Q: The target is a Pseudomonadota peptidase S24/S26A/S26B/S26C domain-containing protein: MTQAKRIIPIQPQGVDPELDACSSAEPFALMVLGDSMEPEFIEGEIILIEPEGLATDGSFVLARLNDEWIFRQLVKHGAGWRLQALNAAYPAADISDLDAVKGVIIQKSKPGRRKATKRYVD

The starting design is an 83-residue minibinder: SLEEKIEEVKEMLMLAMFNLIEVFRKKHGISKEAAEKFLNSLEESARRVAKEYVKDPNKPQVLSAPYNHKGKTYRFRVFLFRV

The predicted pose of the binder on its target:
């Protein structure tokens, strides 16, 4: 019997085996929940993440930092990098290498009306 | 209404799956017909996930579906959780 689907409860921090396995080869999607990446990413939008994507200066990324999954913009900062939110109310985090980066956002889509897709990586 | 919210979330899940399947289709050369058939097969699963999400939006959910292509199994996943 082929496994057709599976629904897995996901804990917010550090206990999501499916998301922790997202460093596999396949892209996946997340719904934006929250306002940390406003005004570019609005709650309810769908983002597609490429785990094997090339993260560069300015990339939007999914990162695993301090046992939390966070969605930030990656920017060059000094000899290392900074993970920053587009919403200034959220603090930035400096990282020395890209080990924390687990995927690159390649596009987003607005739900519920017209399909409106914006690509971030070709 | 509850039914309207469930349908809205289901449509968002189906849109997310469509976008994931399109990336895969273009990369692996799958026909549009095969991709559409696979996507449409997920509607009931998407509705069940949407229903659980609407019942408790603070509980993370995932729609996960396997697809066999040339002897390999690929997993398409849409996560509903706060990041």
């Amino acid at each position: 019997m082929t496994q057709a689907k599976r629904i897995i409860p996901i804990q917010p921090q550090g206990v999501d085996p499916e998301l922790d396995a997202c460093s596999s080869a396949e892209p996946f999607a997340l719904m934006v929940l929250g306002d940390s990446m406003e005004p570019e990413f609005i709650e309810g939008e769908i983002i597609l993440i490429e785990p094997e994507g090339l993260a560069t200066d300015g990339s939007f990324v999914l990162a695993r930092l301090n046992d939390e999954w966070i969605f930030r913009q990656l920017v060059k900062h000094g000899a290392g990098w900074r993970l920053q939110a587009l919403n200034a109310a959220y603090p930035a985090a400096d990282i020395s290498d890209l080990d924390a980066v687990k995927g690159v956002i390649i596009q987003k889509s607005k739900p519920g009306r017209r399909k409106a897709t914006k690509r971030y990586v070709d | 209404s509850l039914e309207e919210k469930i349908e809205e979330v289901k449509e968002m899940l189906m849109l997310a799956m469509f976008n994931l399947i399109e990336v895969f289709r273009k990369k692996h050369g799958i026909s549009k017909e095969a991709a559409e058939k696979f996507l449409n097969s997920l509607e009931e699963s998407a509705r069940r996930v949407a229903k659980e999400y609407v019942k408790d939006p603070n509980k993370p959910q995932v729609l996960s579906a396997p697809y066999n292509h040339k002897g390999k199994t690929y997993r398409f996943r849409v996560f509903l959780f706060r990041v």

How does it sit?

A: All structures and binding effects here are computed, not measured. The binder's second strand pairs with a target strand, Arg77 and Phe79 making backbone hydrogen bonds to target Ala29 and, for Phe79, Met31. Its first helix lies across target Ile46, Leu48 and Pro111, while its tail loop reaches target Leu62, Trp69 and Phe71. Each step alters the template, meaning the best binder so far.

Q: Binder Tyr53, in the second helix, grazes target Leu33. What's the likely effect of p.Tyr53Glu?

A: Likely a loss in binding. Glu53 makes no lasting contact, so the ring may provide useful cover for that leucine.

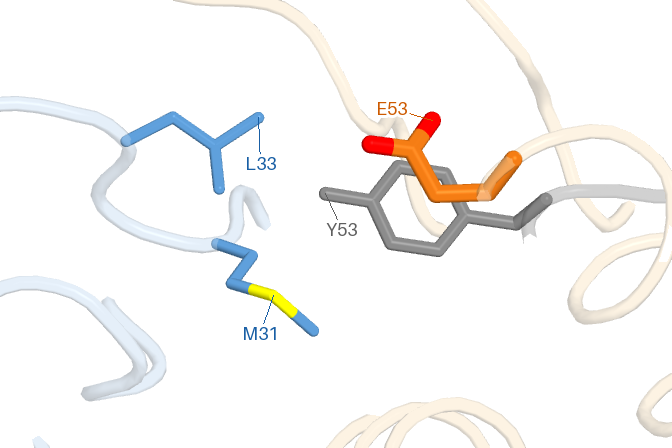
The p.Tyr53Glu swap near target Met31 and Leu33, with the old side chain gray, the new orange and target residues blue. Here and below, any dashes link polar atoms that lie close in one sampled model; the text follows the consensus of the predictions, so the two can differ.

Q: Binder Tyr74, in the second strand, rests against target Glu26. Where does p.Tyr74Phe land relative to the template?

A: On par, as predicted, so Tyr74 stays. The pose shifts, but Phe74 keeps that contact, suggesting the hydroxyl is dispensable.

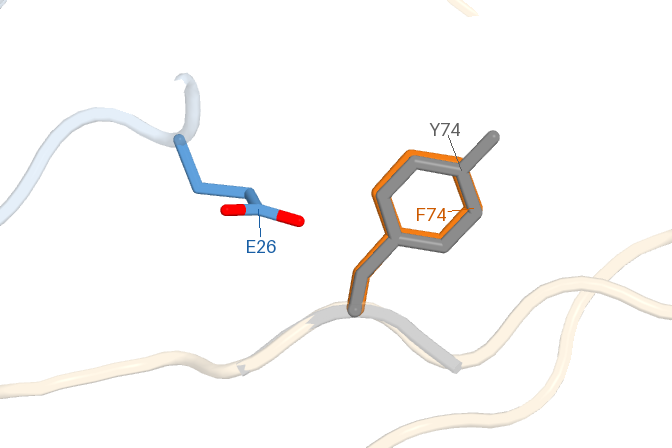
The p.Tyr74Phe swap beside target Glu26.

Q: In the binder's tail, Phe81 touches target Ile10, Leu19, Leu30 and Trp69. Should p.Phe81Met be avoided?

A: No, it boosts predicted binding and joins the template. Met81 meets target Trp69 in a shifted pose; perhaps its flexibility lets the tail settle better.

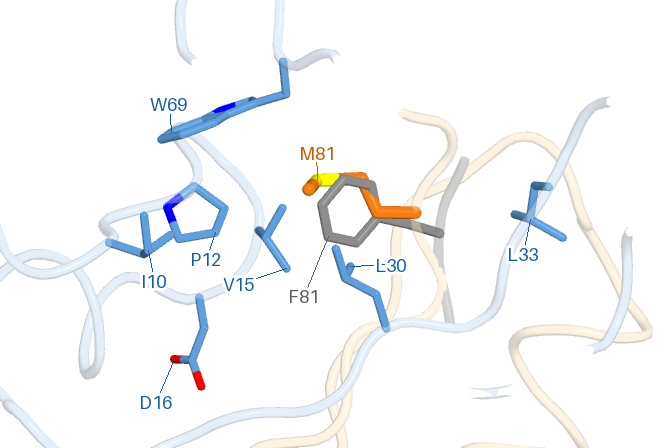
The p.Phe81Met swap among target Ile10, Leu30 and Trp69.

Q: Binder Met12, in the first helix, contacts target Met31 and Pro111. Would p.Met12Arg be preferred over the template?

A: Yes, it is predicted to bind better and is carried forward. Arg12 keeps both contacts, and binder Glu36 gains a salt bridge to target Arg114, though that need not explain the improvement.

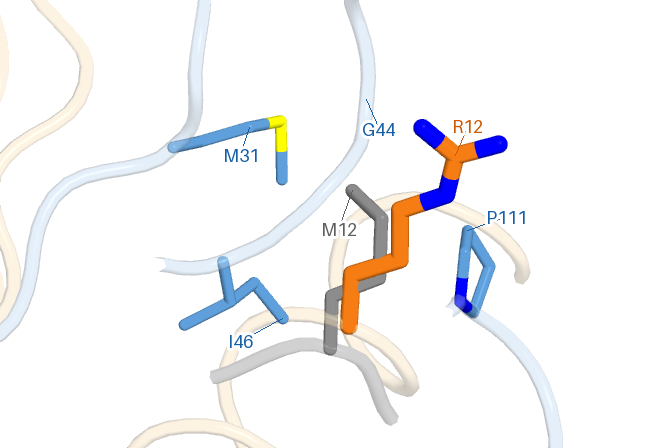
The p.Met12Arg swap near target Met31, Gly44 and Pro111.

Q: On the binder's pairing strand, Arg77 hydrogen-bonds to target Ala29 and Val78 leans on it. Would p.Arg77Met + p.Val78Tyr outcompete the template?

A: No, it is expected to lose badly. No reliable bound arrangement emerges. Strand pairing may be disrupted, but neither swap can be blamed alone.

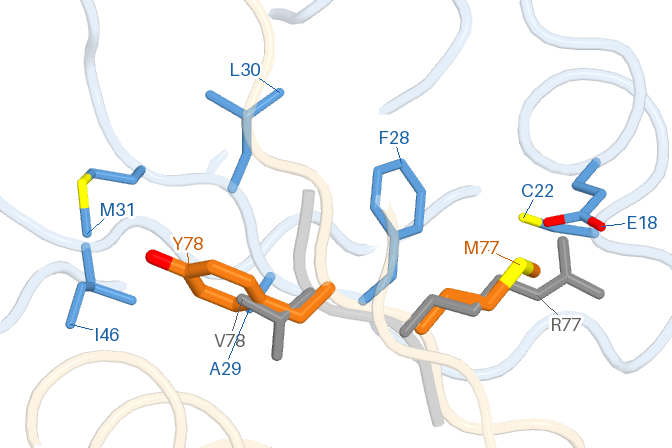
The p.Arg77Met + p.Val78Tyr swaps near target Phe28, Ala29 and Met31.

Q: Binder Phe18, in the first helix, contacts target Arg114, and binder Arg75, on the strand, brushes target Glu26. Is p.Phe18Lys + p.Arg75Gln neutral?

A: Yes, neutral in prediction, so the template stands. Lys18 nears the like-charged target Lys115, Gln75 has no stable partner, and binder Leu15 and Glu36 lose target Arg114. Those contacts appear expendable.

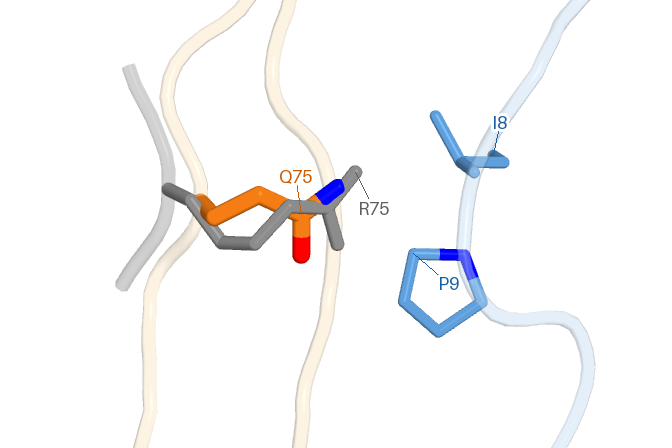
The p.Arg75Gln swap with target Ile8 and Pro9.

Q: Binder Arg82, in the tail, lies against target Leu33. What's the likely effect of p.Arg82Glu?

A: A large predicted loss. Glu82 still touches that leucine, so packing doesn't explain it. Repulsion from nearby target Glu43 is one possibility.

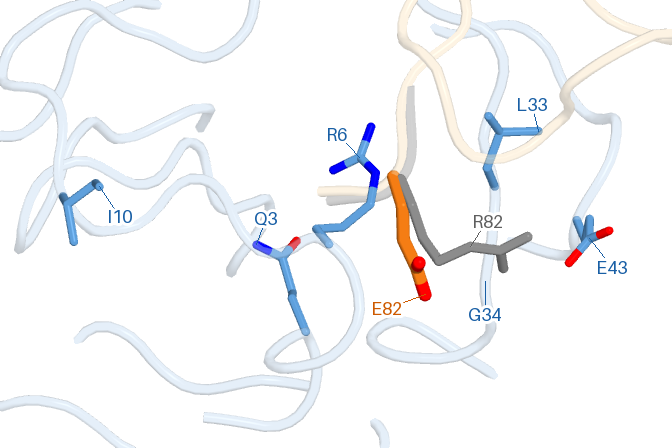
The p.Arg82Glu swap near target Leu33, Gly34 and Glu43.

Q: Back at binder Phe18, against target Arg114, where does p.Phe18Lys alone land?

A: Level with the template in modelled binding, and it isn't kept. Lys18 holds no contact, and binder Leu15 and Glu36 again lose target Arg114, suggesting the salt bridge matters little.

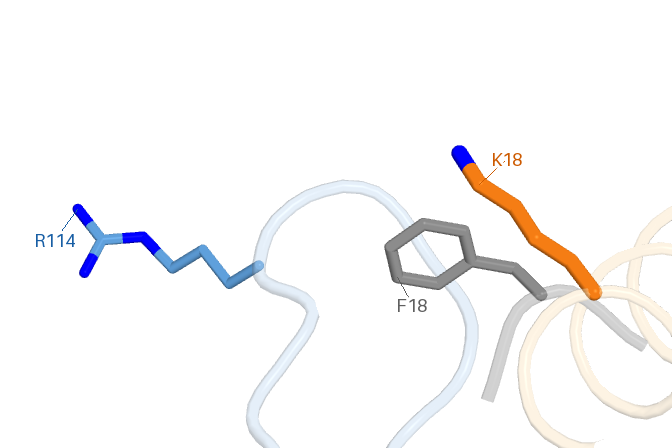
The p.Phe18Lys swap beside target Arg114.

Q: Binder Ala16, in the first helix, sits on target Ile46. Should p.Ala16Trp be avoided?

A: Yes, predicted binding drops sharply. Trp16 reaches target Ala29, Ile46 and Ser109, but the pose moves: binder Arg12, Asn19 and Leu20 lose target Pro111, Leu48 and Pro27, respectively. The bulky ring probably wedges the helix away.

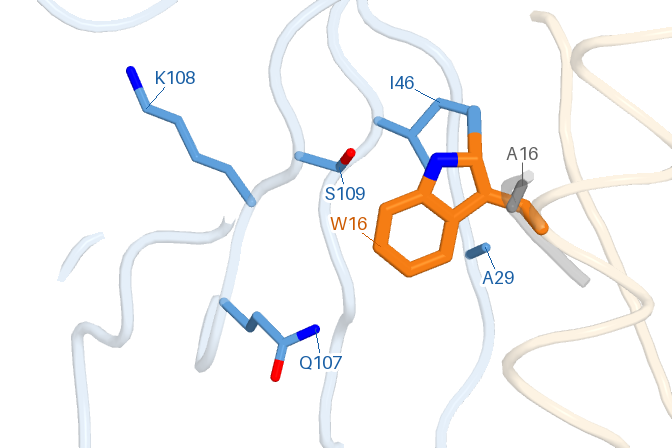
The p.Ala16Trp swap among target Ala29, Ile46 and Ser109.

Q: Further along that helix, binder Val23 skims target Pro27 and Leu48. Would p.Val23Leu be preferred?

A: Yes, it binds better in prediction and becomes the template. Leu23 settles on target Pro27, its longer hydrophobic side chain plausibly closing a gap.

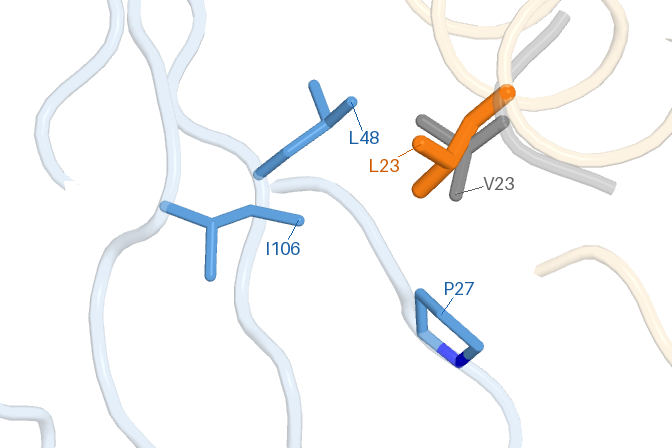
The p.Val23Leu swap near target Pro27, Leu48 and Ile106.

Q: Binder Phe18 touches target Arg114, while its neighbour Asn19 contacts target Leu48 and hydrogen-bonds to target Ser109. Would p.Phe18Tyr + p.Asn19Leu outcompete the template?

A: Plausibly not; they are modelled as evenly matched, so neither swap stays. Tyr18 keeps its partner, and Leu19 covers target Ile46 and Leu48. Binder Arg12 gains a hydrogen bond to target Gly44, and binder Leu23 reaches target Leu48. These additions may offset the lost hydrogen bond.

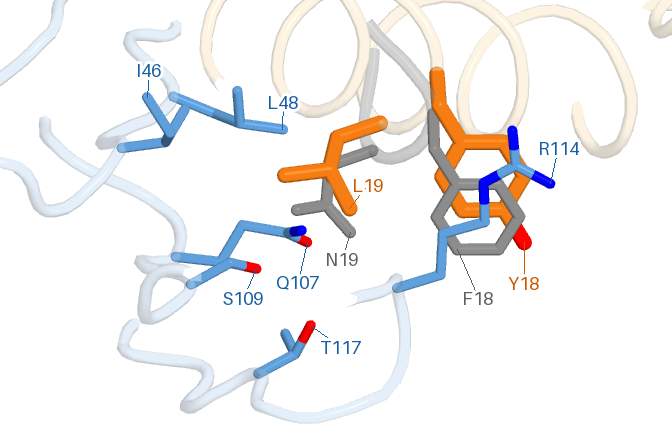
The p.Phe18Tyr + p.Asn19Leu swaps near target Ile46, Leu48 and Arg114.

Q: Binder Asp56, in a loop, has no regular target contact. Is p.Asp56Asn neutral?

A: Yes, it is computed as neutral and left out. Asn56 is equally unengaged, which probably explains why.

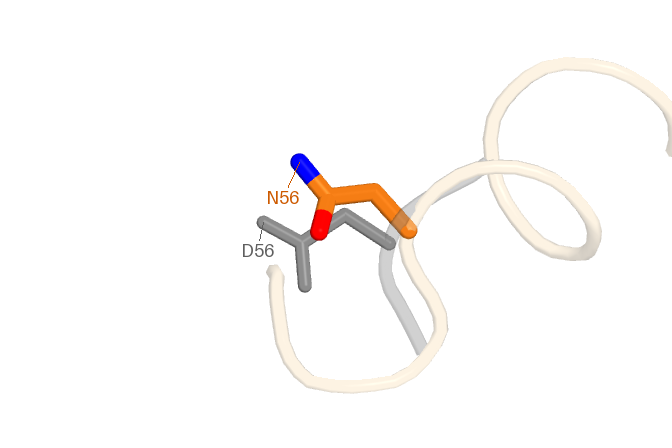
The p.Asp56Asn swap, with no target residue close enough to draw.

Q: Binder Leu15, in the first helix, touches target Pro111 and Arg114; binder Asn68, in the first strand, has no steady partner. What's the likely effect of p.Leu15Glu + p.Asn68Glu?

A: Likely no real change, so the template holds. Glu15 keeps target Arg114 and hydrogen-bonds to target Gly112's backbone, perhaps compensating for lost proline packing. Glu68 stays unengaged.

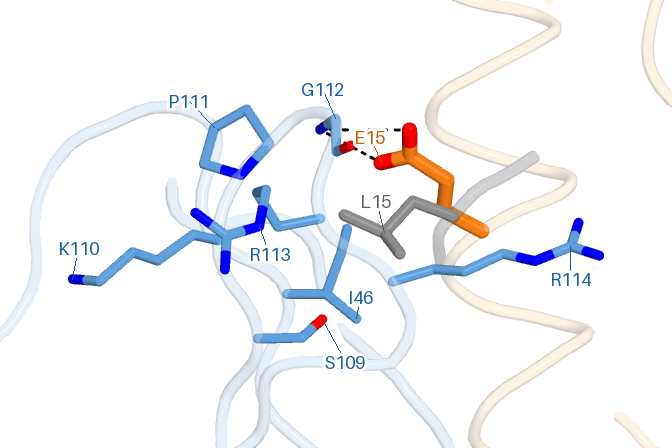
The p.Leu15Glu swap near target Pro111, Gly112 and Arg114.

Q: With binder Phe18 resting on target Arg114, where does p.Phe18Tyr land by itself?

A: On par in predicted binding, so Phe18 remains. Tyr18 makes the same contact, its hydroxyl apparently adding little.

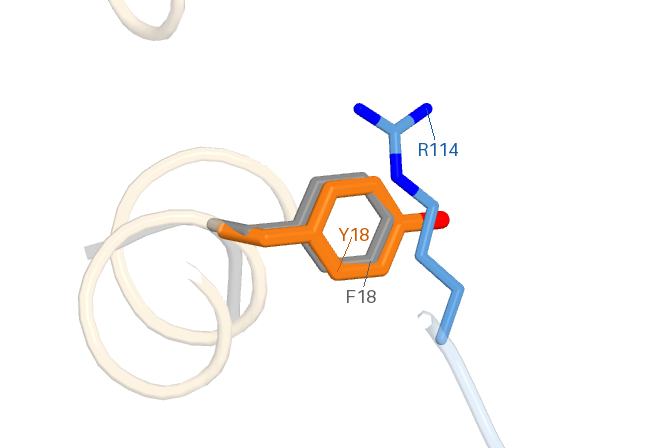
The p.Phe18Tyr swap beside target Arg114.

Q: Binder Lys72, in the second strand, makes no persistent target contact. Should p.Lys72Leu be avoided?

A: Not necessarily; it's predicted to be neutral, though not adopted. Leu72 also lacks a partner. Binder Leu23 gains target Leu48 while binder Phe79 loses target Leu19, possibly an even trade.

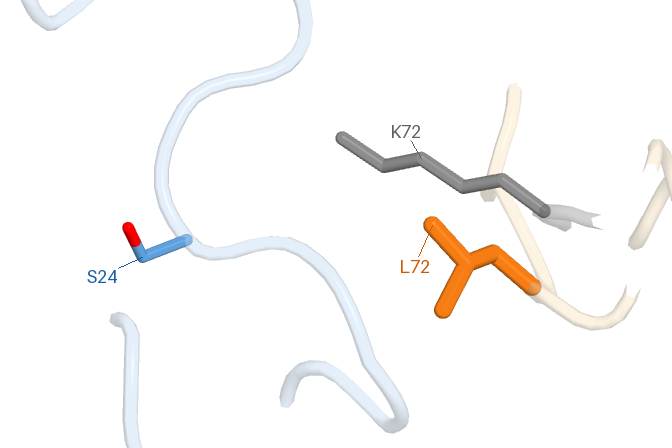
The p.Lys72Leu swap with target Ser24.

Q: The binder's terminal Val83 nestles among target Leu30, Leu62, Trp69, Ile70 and Phe71. Would p.Val83Trp be preferred?

A: No, the template is expected to bind far better. In a shifted pose, Trp83 touches target Leu30, Val32 and Phe71, and binder Phe79 loses target Leu19. Tryptophan seems too big for this hydrophobic pocket.

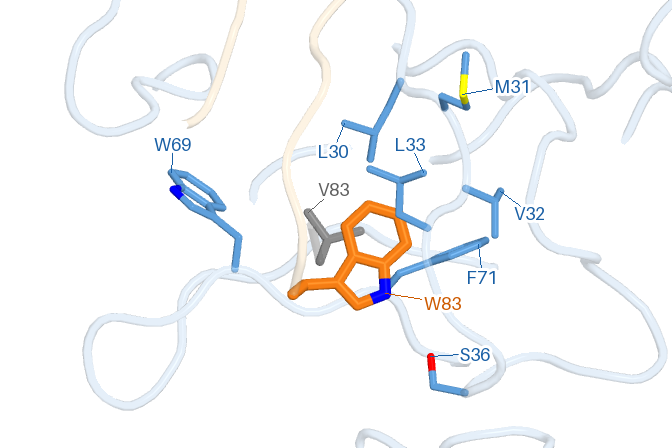
The p.Val83Trp swap among target Leu30, Val32 and Phe71.

Q: Binder Leu15 contacts target Pro111 and Arg114, and binder Ala16 contacts target Ile46. Would p.Leu15Tyr + p.Ala16Gly outcompete the template?

A: Yes, it is predicted to, and both swaps are kept. Tyr15 spreads over target Ile46, Ser109, Lys110, Pro111 and Lys115, hydrogen-bonding to Lys110's backbone, while Gly16 only grazes the target. Binder Arg12 and Asn19 gain hydrogen bonds to target Gly44 and Gln107, respectively, and binder Phe18 leaves target Arg114. Glycine may make room for the ring, but their contributions can't be separated.

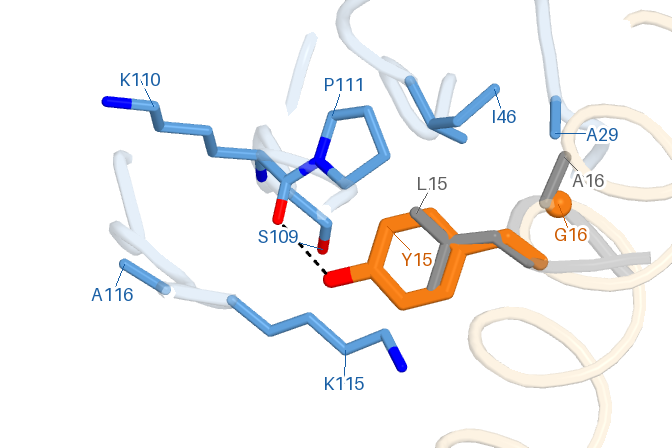
The p.Leu15Tyr + p.Ala16Gly swaps near target Ile46, Lys110 and Pro111.

Q: Binder Leu20, in the first helix, touches target Pro27, Phe28, Ala29 and Leu48; binder Arg77 rests on target Phe28 and pairs with Ala29. Is p.Leu20Phe + p.Arg77Thr neutral?

A: No, it's predicted to be strongly detrimental. Phe20 lacks the target Ala29 contact, and Thr77 keeps only the backbone pairing. The pose shifts: despite some new helix contacts, binder Arg12 loses its bond to target Gly44, and binder Tyr15 loses target Ile46 and Lys115. Crowding, lost strand packing or both could be responsible.

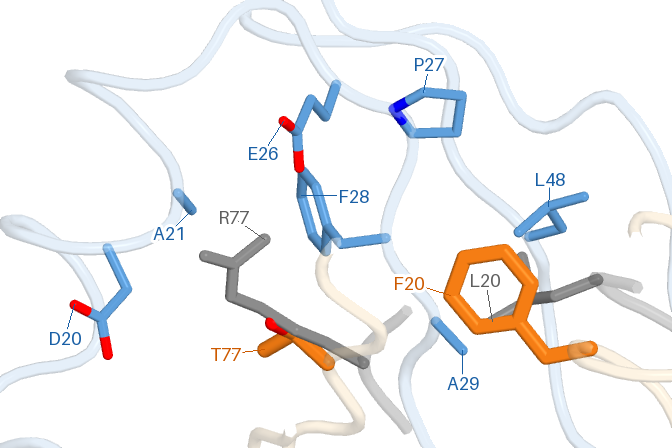
The p.Leu20Phe + p.Arg77Thr swaps near target Pro27, Phe28 and Ala29.

Q: Which design ranks best overall?

A: The one carrying p.Met12Arg + p.Leu15Tyr + p.Ala16Gly + p.Val23Leu + p.Phe81Met. It is predicted to bind far better than the start, with a confidently modelled interface.

Its sequence is: SLEEKIEEVKERLMYGMFNLIELFRKKHGISKEAAEKFLNSLEESARRVAKEYVKDPNKPQVLSAPYNHKGKTYRFRVFLMRV

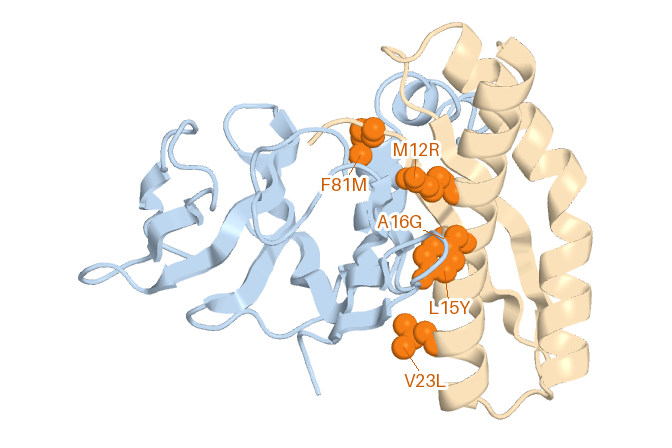
The whole final complex, target pale blue and binder pale orange, with side chains that differ from the start as orange spheres.

Q: What does this target want from a binder?

A: The predictions favor a strand with Arg77, Val78 and Phe79 paired along target Ala29 to Met31, followed by flexible Met81, arginine rather than glutamate at 82, and compact Val83 in the hydrophobic pocket.

On the binder's helix, they favor Arg12 by target Gly44, Tyr15 together with Gly16 near target Ile46, and leucines at 20 and 23 against target Pro27. Binder positions 18, 56, 72 and 74 look tolerant of the swaps tried.

They disfavor tryptophan at binder positions 16 and 83, glutamate at 53 and 82, and replacing Arg77 while putting an aromatic ring at 20 or 78.